Scientist: The target is protein TonB from Azospirillaceae: MSDLEPLFRPRLQYPERALRLRREGRVIVEFRIGNDGAPQDVRVVEAIPPGLFEQSALRYAAGLRYHPGEKPPHPAETMGRERDRQRLEVRFEMRGQA

The starting antibody Fv, numbered sequentially along each chain, is: VH: QVQLQESGPGLVKPSETLSLTCTVSGFLDGNYNWHWVRQAPGKGLEWLGVIMGAGLTKYNTPFTSRLTISVDTSKNQFSLKLSSVTAADTAVYYCARKDDFPIDHWGQGTLVTVSS VL: EIVLTQSPDFQSVTPKEKVTITCRASQSVLDYLHWYQQKPDQSPKLLIKHANELLSGIPSRFSGSGSGTDFTLTINSLEAEDAATYYCQQGYGTPLTFGQGTKLEIK

Backbone model:
């Protein structure tokens, strides 16, 4: 497996309000993988619909854990690394809900 | 019932920063979807941006370099700053709250004129 | 950006007649389409959420329909107080966008 696959994925928590309203959605988050394997600079790129799922998606992405990198990179060495730009689509679906 | 009220200068000089504050009379808990929308005289509605829980912001594309939306929870206020204004920024500015999915609570609006 | 195109831009209407306003989205917005009424010198007022859910306190002569890309606001017996500009708005994605507006006047 690529070292760009998570070693650990936290439980995705469905927002209580969205569950009550029976709403589904998706959020695209962007982050970089730190040398310790923890996501850094996690941000929302897009949310559909906006205003409902962002916090849960950010929490999920921030809880991912990846393979640790090499020694801390020299600033010039971090440019263009694939670990510096990760996009993840976090889906909130009622399918499989009891 | 929540009420929103815009405040700030009605006249701003070109190239300066337009600054408005929205005061919210009711309190909802920590999840905020607080919007700014504007309407040029005789024109339609234009969404400017939103501030959400944990301080998350999203701005309409033409404004990403000039617009800042912030919140002060201790004062139940959120604010708009729009830098480098021109006459094209003359409009009625509305603050608004998104209660479910639609924007359903609007302030009364405040006219801001950009003129020398 | 999702563009919402309303039709017509303007309509002069006799009281008691049925009025139909359409809103077409450049891509599917599912049911995240909302309708607002704005009278002169007033803030917009939400009439209908999620294409067809009439807000409490809004007269039953107002109704909405549609999903995906094509939506309709209907006023089934126009009253003089309904003279206003009407906007559709999508809440499917950012930036949130509004239709250009439909101005209704009374003959």
């Amino acid at each position: 497996m690529s070292d760009l696959e998570p070693l650990f994925r936290p439980r995705l928590q469905y927002p209580e309000r969205a569950l009550r309203l029976r709403r589904e959605g998706r959020v695209i988050v962007e982050f970089r993988i730190g040398n310790d394997g923890a996501p850094q600079d996690v941000r929302v790129v897009e949310a559909i619909p906006p205003g409902l799922f962002e916090q849960s998606a950010l929490r999920y992405a921030a809880g991912l854990r990846y393979h640790p990198g090499e020694k801390p990179p020299h600033p010039a060495e971090t440019m263009g690394r694939e670990r510096d730009r990760q996009r993840l689509e976090v889906r909130f679906e009622m399918r499989g809900q009891a | 019932q929540v009420q929103l009220q815009e405040s700030g200068p009605g006249l701003v000089k070109p190239s300066e920063t337009l600054s408005l504050t929205c005061t919210v009379s009711g309190f909802l808990d920590g999840n905020y979807n607080w919007h700014w929308v504007r309407q040029a005289p005789g024109k339609g509605l234009e969404w400017l941006g939103v501030i959400m829980g944990a301080g998350l912001t999203k701005y309409n594309t033409p404004f990403t370099s000039r617009l800042t939306i912030s919140v002060d929870t201790s004062k139940n206020q959120f604010s708009l700053k729009l830098s480098s204004v021109t006459a094209a920024d003359t409009a009625v500015y509305y603050c608004a709250r998104k209660d479910d999915f639609p924007i359903d609570h609007w302030g009364q609006g405040t006219l801001v004129t950009v003129s020398s | 950006e999702i563009v919402l195109t309303q039709s017509p831009d303007f309509q002069s209407v006799t009281p008691k007649e049925k009025v139909t306003i359409t809103c077409r989205a450049s891509q599917s917005v599912l049911d995240y389409l909302h309708w607002y009424q704005q009278k002169p010198d007033q803030s917009p007022k939400l009439l209908i959420k999620h294409a067809n859910e009439l807000l409490s306190g809004i007269p039953s002569r107002f109704s909405g329909s549609g999903s995906g890309t094509d939506f309709t606001l209907t006023i089934n017996s126009l009253e003089a107080e309904d003279a206003a500009t009407y906007y559709c708005q999508q809440g499917y994605g950012t930036p949130l966008t509004f239709g250009q507006g439909t101005k209704l006047e009374i003959k």

Colleague: All the structures and changes in binding here are computed predictions, with no measurement to confirm them.

Scientist: What does heavy Met52→Arg do?

Colleague: Predicted affinity falls steeply. Methionine rests against target Glu54, so arginine might seem a natural partner, but the variant has no reliable modelled pose, which leaves the cause unclear.

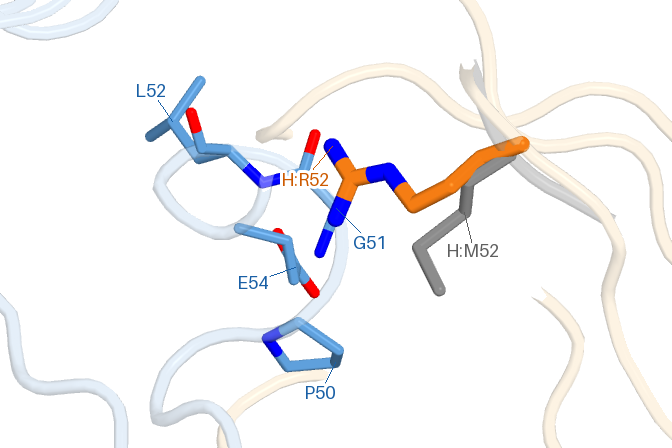
Heavy Met52→Arg is overlaid on the earlier pose near target Gly51 and Glu54, with the old side chain gray, the new orange and the target blue. Only one of the repeated predictions is pictured each time, with dashes for its possible hydrogen bonds; some don't hold up in repeat predictions, and the text doesn't count them.

Scientist: And light Asp31→His?

Colleague: Predicted affinity is far lower. Aspartate forms a salt bridge with target Arg23. Mostly neutral histidine probably cannot replace that attraction, though its placement is uncertain.

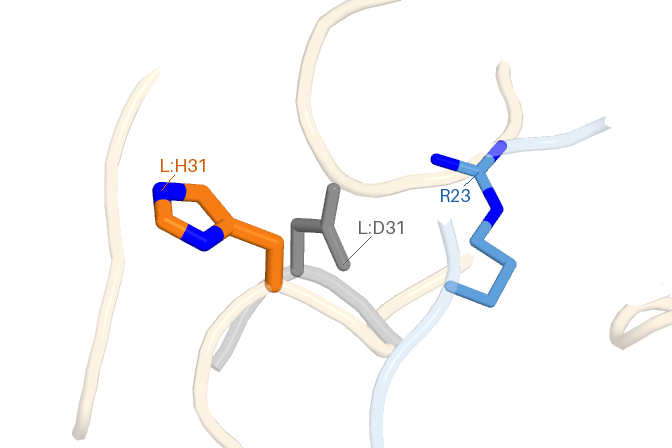
Light Asp31→His is shown beside target Arg23.

Scientist: What about heavy Lys98→Gln + light Leu30→Glu?

Colleague: Predicted affinity rises sharply, making this the best design so far. Glutamine gives up lysine's hydrogen bond to the target Pro50 backbone, while the heavy Asn31 backbone gains one to target Arg17. Neither residue at light 30 makes steady contact. Both substitutions make the binder more negative, which may suit this arginine-rich site, but their contributions cannot be separated.

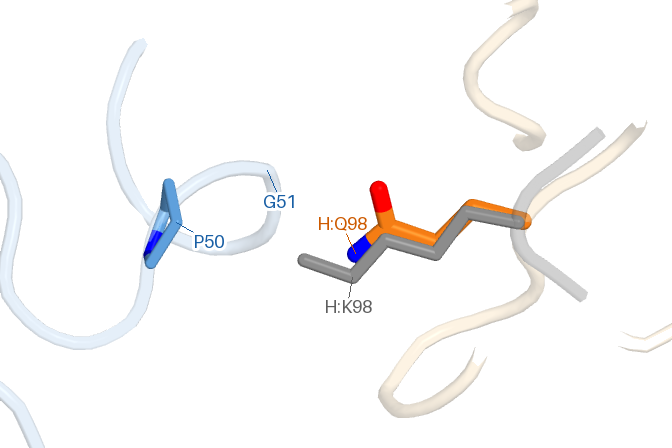
Heavy Lys98→Gln appears with target Pro50 and Gly51.

Scientist: On that design, how does heavy Tyr32→Phe + heavy Asp99→Thr fare?

Colleague: Predicted affinity is higher, and both carry forward. Either ring only grazes target Arg17. Where aspartate had no lasting contact, threonine's backbone hydrogen-bonds to that arginine, although heavy Asn33 stops packing against target Gly51. The new bond may explain the pair's gain.

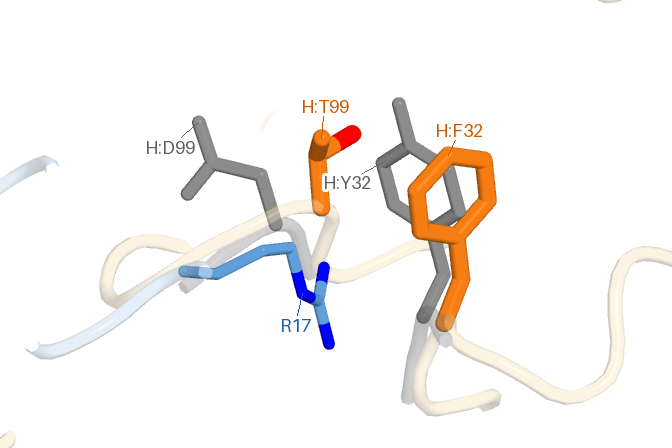
Heavy Tyr32→Phe + heavy Asp99→Thr are drawn with target Arg17.

Scientist: Then heavy Phe32→Trp + heavy Phe101→Ile?

Colleague: Predicted affinity is about level, so neither is kept. Tryptophan lies against target Arg17, while isoleucine retains target Arg23, Pro49 and Leu52 but loses Leu21. Heavy Asp100 switches its salt bridge from target Arg17 to Arg23, and light Asp31 loses its own. Gains and losses may cancel.

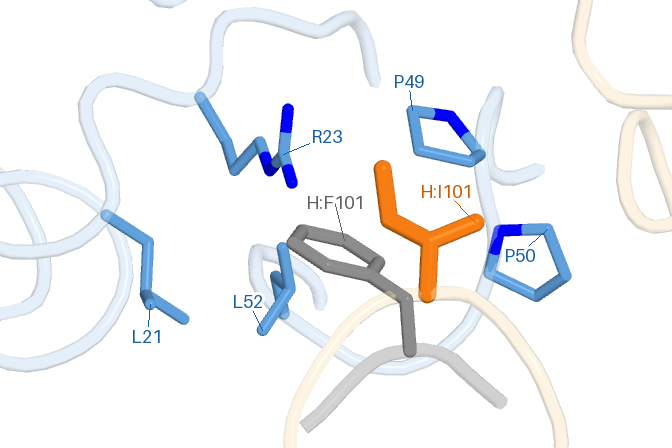
Heavy Phe101→Ile is shown among target Leu21, Arg23, Pro49 and Leu52.

Scientist: What happens with heavy Asn33→Ala + heavy Met52→Tyr?

Colleague: There is a large fall in predicted affinity. Alanine loses the hydrogen bond to the target Gly51 backbone, and tyrosine sits against Gly51 where methionine met Glu54. The binder shifts, losing packing with target Leu21 and Arg23. Perhaps the rigid ring fits poorly in flexible methionine's place.

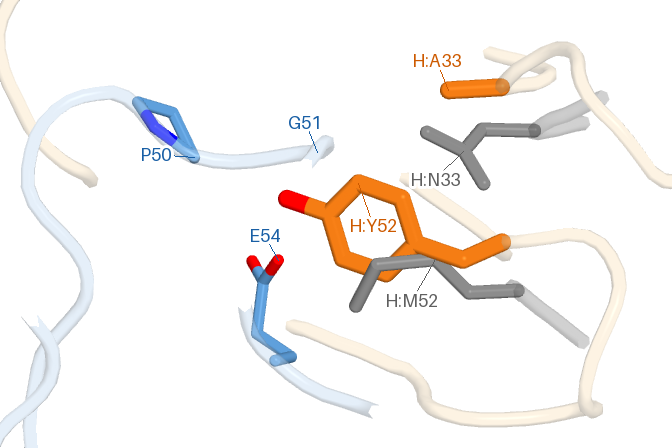
Heavy Asn33→Ala + heavy Met52→Tyr appear near target Pro50, Gly51 and Glu54.

Scientist: And heavy Gly53→His + light Tyr32→Glu?

Colleague: Predicted affinity is much lower. Glycine brushes target Gln55, and tyrosine lies against target Arg23 and Pro49. Crowding at the glycine or loss of the ring could be responsible, but there is no dependable pose to judge from.

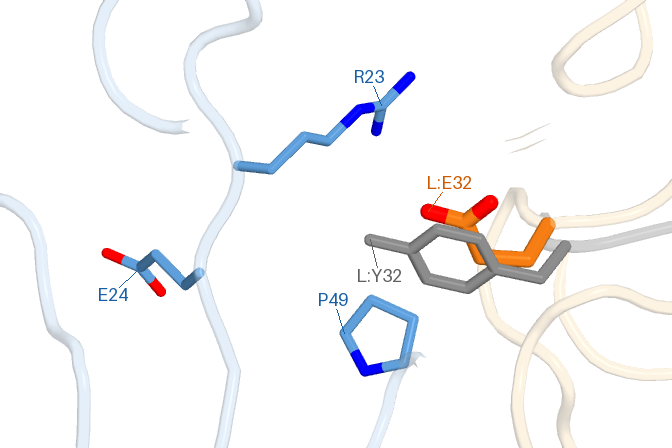
Light Tyr32→Glu is drawn with target Arg23, Glu24 and Pro49.

Scientist: How about heavy Asn31→Asp + heavy Asn33→Arg?

Colleague: Predicted affinity falls. Aspartate keeps the backbone hydrogen bond to target Arg17 and adds a salt bridge, and heavy Asp100 gains one with target Arg20. The new arginine still bonds to target Gly51, but comes close to target Arg17. That repulsion may outweigh the gains.

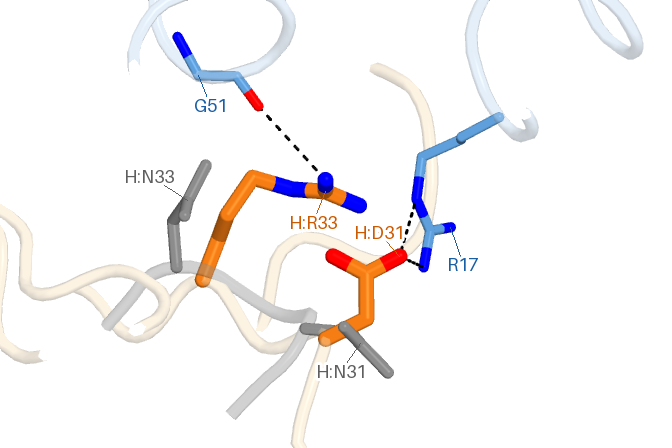
Heavy Asn31→Asp + heavy Asn33→Arg are shown with target Arg17 and Gly51.

Scientist: What comes of light Gly91→Met + light Gly93→Tyr?

Colleague: This variant has lower predicted affinity. Methionine, like glycine, only skims target Pro49 and Pro50. Tyrosine adds packing against target Ile48, but heavy Asp100 loses its salt bridge to target Arg17, possibly the costlier change.

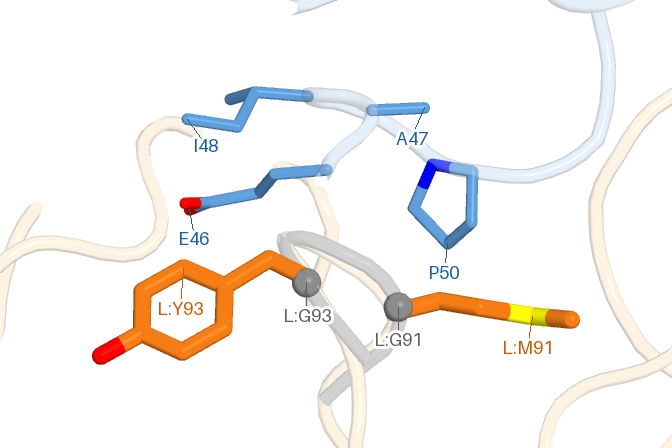
Light Gly91→Met + light Gly93→Tyr appear beside target Ala47, Ile48 and Pro50.

Scientist: And heavy Asp100→Thr + light Gly93→Met?

Colleague: Predicted affinity falls a long way. Threonine preserves contact with target Leu21 but cannot form aspartate's salt bridge to Arg17. Methionine reaches target Ile48, apparently without making up for the missing charge.

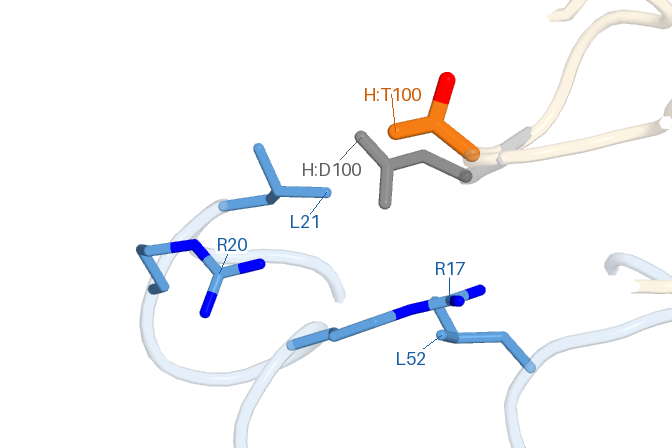
Heavy Asp100→Thr is shown near target Arg17, Arg20 and Leu21.

Scientist: What about heavy Asn31→Gly + heavy Asn33→Ala?

Colleague: Predicted affinity is essentially unchanged, and the best design so far stands. Glycine keeps the bond to target Arg17, which needs only its backbone. Alanine drops the bond to target Gly51, while heavy Gln98 gains one to the target Pro50 backbone. Alanine's tolerance here suggests that heavy Met52→Tyr was the larger problem in the earlier pair.

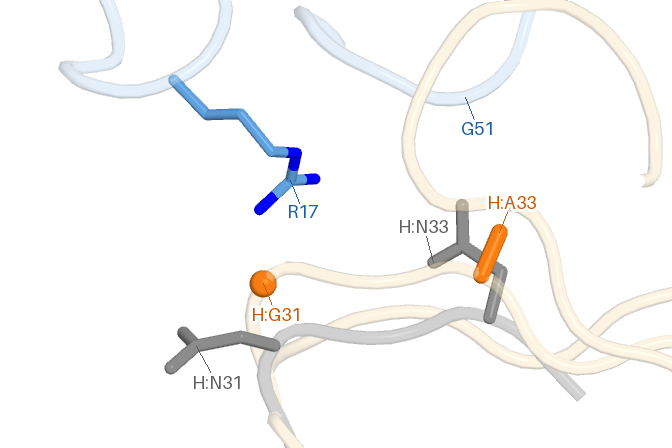
Heavy Asn31→Gly + heavy Asn33→Ala are drawn with target Arg17 and Gly51.

Scientist: How does light Gly93→Arg do?

Colleague: Predicted affinity rises, and this becomes the best design so far. Glycine hardly reached target Ala47 and Pro50, whereas arginine lies along Ile48 and forms a salt bridge with Glu46. Tyrosine and methionine also reached Ile48, so charge may be the difference, though each came with a second substitution.

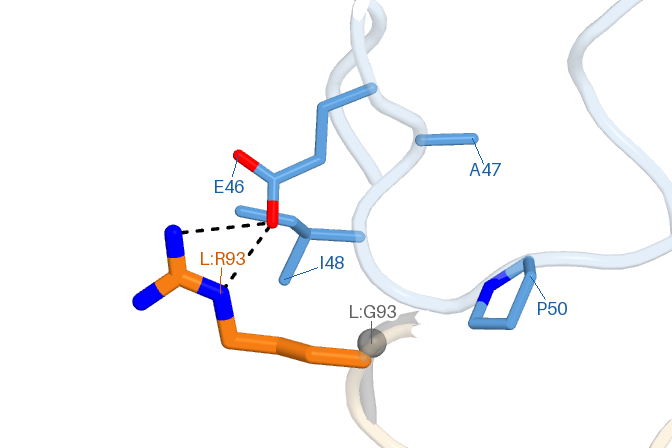
Light Gly93→Arg appears with target Glu46, Ala47, Ile48 and Pro50.

Scientist: Then heavy Leu56→Arg + heavy Thr99→Asp?

Colleague: Predicted affinity is far lower. Arginine meets target Leu58 where leucine met Glu54, and heavy Met52 also loses Glu54. Restoring aspartate removes the backbone bond to target Arg17. Losses in either place could matter.

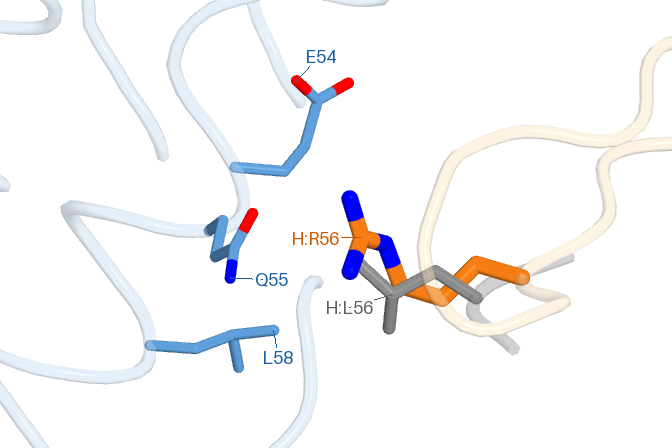
Heavy Leu56→Arg is shown by target Glu54, Gln55 and Leu58.

Scientist: And light His50→Gln + light Tyr92→Arg?

Colleague: The pair lowers predicted affinity. Glutamine loses histidine's hydrogen bond and packing with target Arg23. Arginine keeps tyrosine's contact with target Ile48 but approaches target Arg26, where the like charges probably repel.

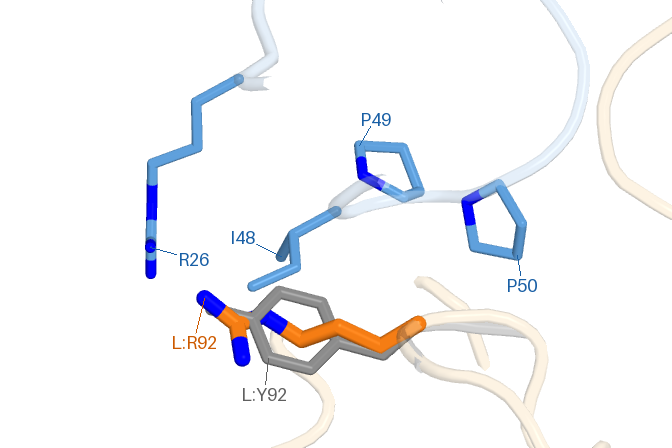
Light Tyr92→Arg is drawn near target Arg26 and Ile48.

Scientist: What does heavy Asp100→Trp do?

Colleague: Predicted affinity falls. Tryptophan spreads across target Arg17, Arg20 and Leu21 but gives up the Arg17 salt bridge. Together with the threonine variant, this suggests that charge matters more here than surface area.

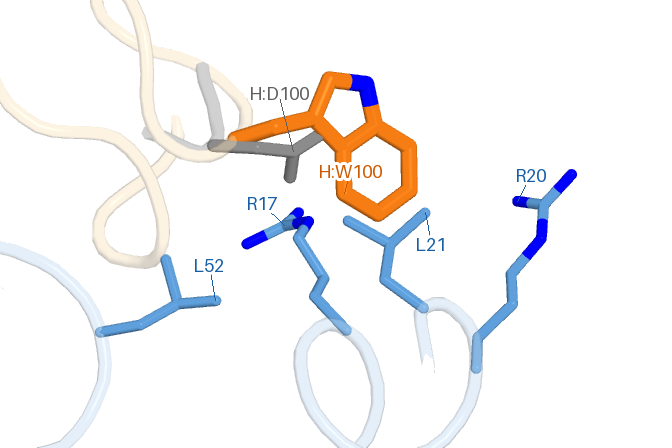
Heavy Asp100→Trp appears among target Arg17, Arg20 and Leu21.

Scientist: How about heavy Phe101→Gln + light Asp31→Ser?

Colleague: Predicted affinity is lower. Phenylalanine touches target Leu21, Arg23, Pro49, Leu52 and Phe53, while polar glutamine retains only Pro49. Serine loses the salt bridge to target Arg23. Heavy Asp100 moves from target Arg17 to Arg23, and light Glu30 pairs with target Arg26, but these seem not to compensate.

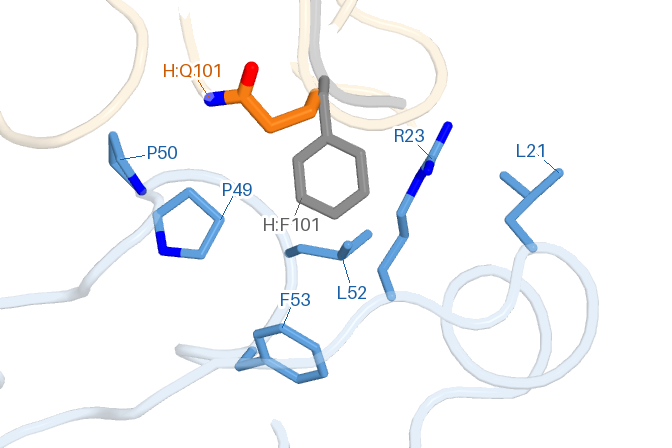
Heavy Phe101→Gln is shown with target Leu21, Arg23, Pro49, Leu52 and Phe53.

Scientist: And heavy Gln98→His + light His50→Asp?

Colleague: Predicted affinity falls. Heavy 98 stays in faint contact with target Pro50 and Gly51, and aspartate trades histidine's hydrogen bond and packing with target Arg23 for a salt bridge. The cost may lie partly elsewhere: heavy Met52 loses target Glu54, heavy Thr99 loses target Arg17, and light Arg93 nears target Arg26.

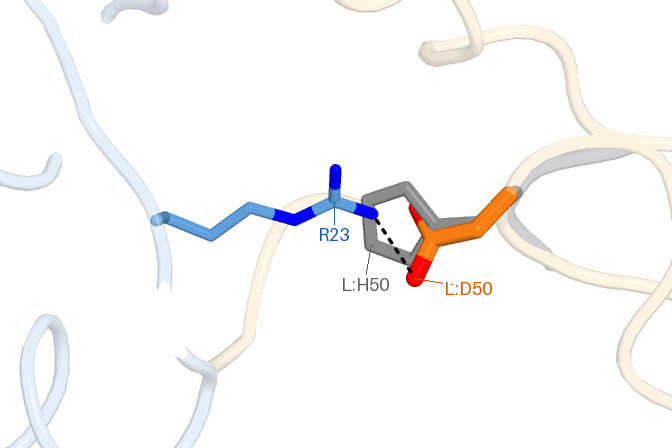
Light His50→Asp is drawn beside target Arg23.

Scientist: Which design is best overall?

Colleague: The one with heavy Tyr32→Phe + heavy Lys98→Gln + heavy Asp99→Thr + light Leu30→Glu + light Gly93→Arg. Its predicted affinity is far higher than the starting design's, and its interface is confidently modelled.

Its sequence is: VH: QVQLQESGPGLVKPSETLSLTCTVSGFLDGNFNWHWVRQAPGKGLEWLGVIMGAGLTKYNTPFTSRLTISVDTSKNQFSLKLSSVTAADTAVYYCARQTDFPIDHWGQGTLVTVSS VL: EIVLTQSPDFQSVTPKEKVTITCRASQSVEDYLHWYQQKPDQSPKLLIKHANELLSGIPSRFSGSGSGTDFTLTINSLEAEDAATYYCQQGYRTPLTFGQGTKLEIK

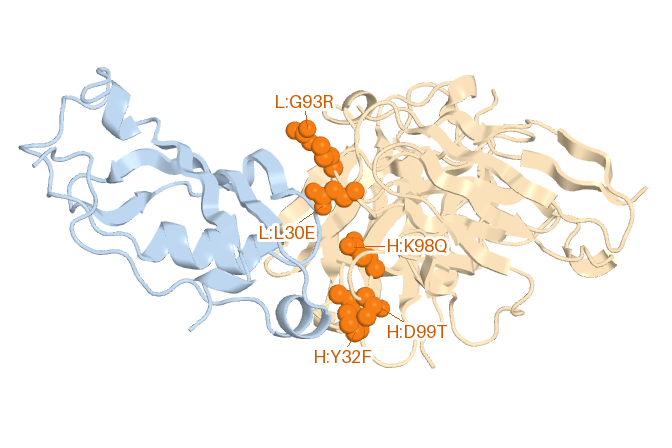
The whole final complex shows the target in pale blue and the binder in pale orange, with side chains that differ from the start as orange spheres.

Scientist: So what does this target want from a binder?

Colleague: The predictions favor well-placed opposite charges around an aromatic center. Target Arg17, on a helix, takes a salt bridge from heavy Asp100 and backbone hydrogen bonds from heavy 31 and Thr99. Target Arg23, in a loop, pairs with light Asp31 and Glu53 and rests against light Tyr32 and His50. Heavy Phe101 covers the largely hydrophobic patch around target Leu21, Pro49 and Leu52. Light 93 suits a long, positive side chain reaching target Glu46 and Ile48, while heavy Met52 and Leu56 offer nonpolar packing against target Glu54. Heavy Gln98 with light Glu30, and heavy Phe32 with heavy Thr99, are favored as pairs.

The predictions argue against removing the acids at heavy 100 and light 31, placing arginine at heavy 33, 52 or 56 or light 92, and putting polar chains in place of the rings at heavy 101 and light 32 and 50, though much of that evidence comes from paired substitutions. An added contact, even a salt bridge, is not expected to help if it costs the contacts already in place.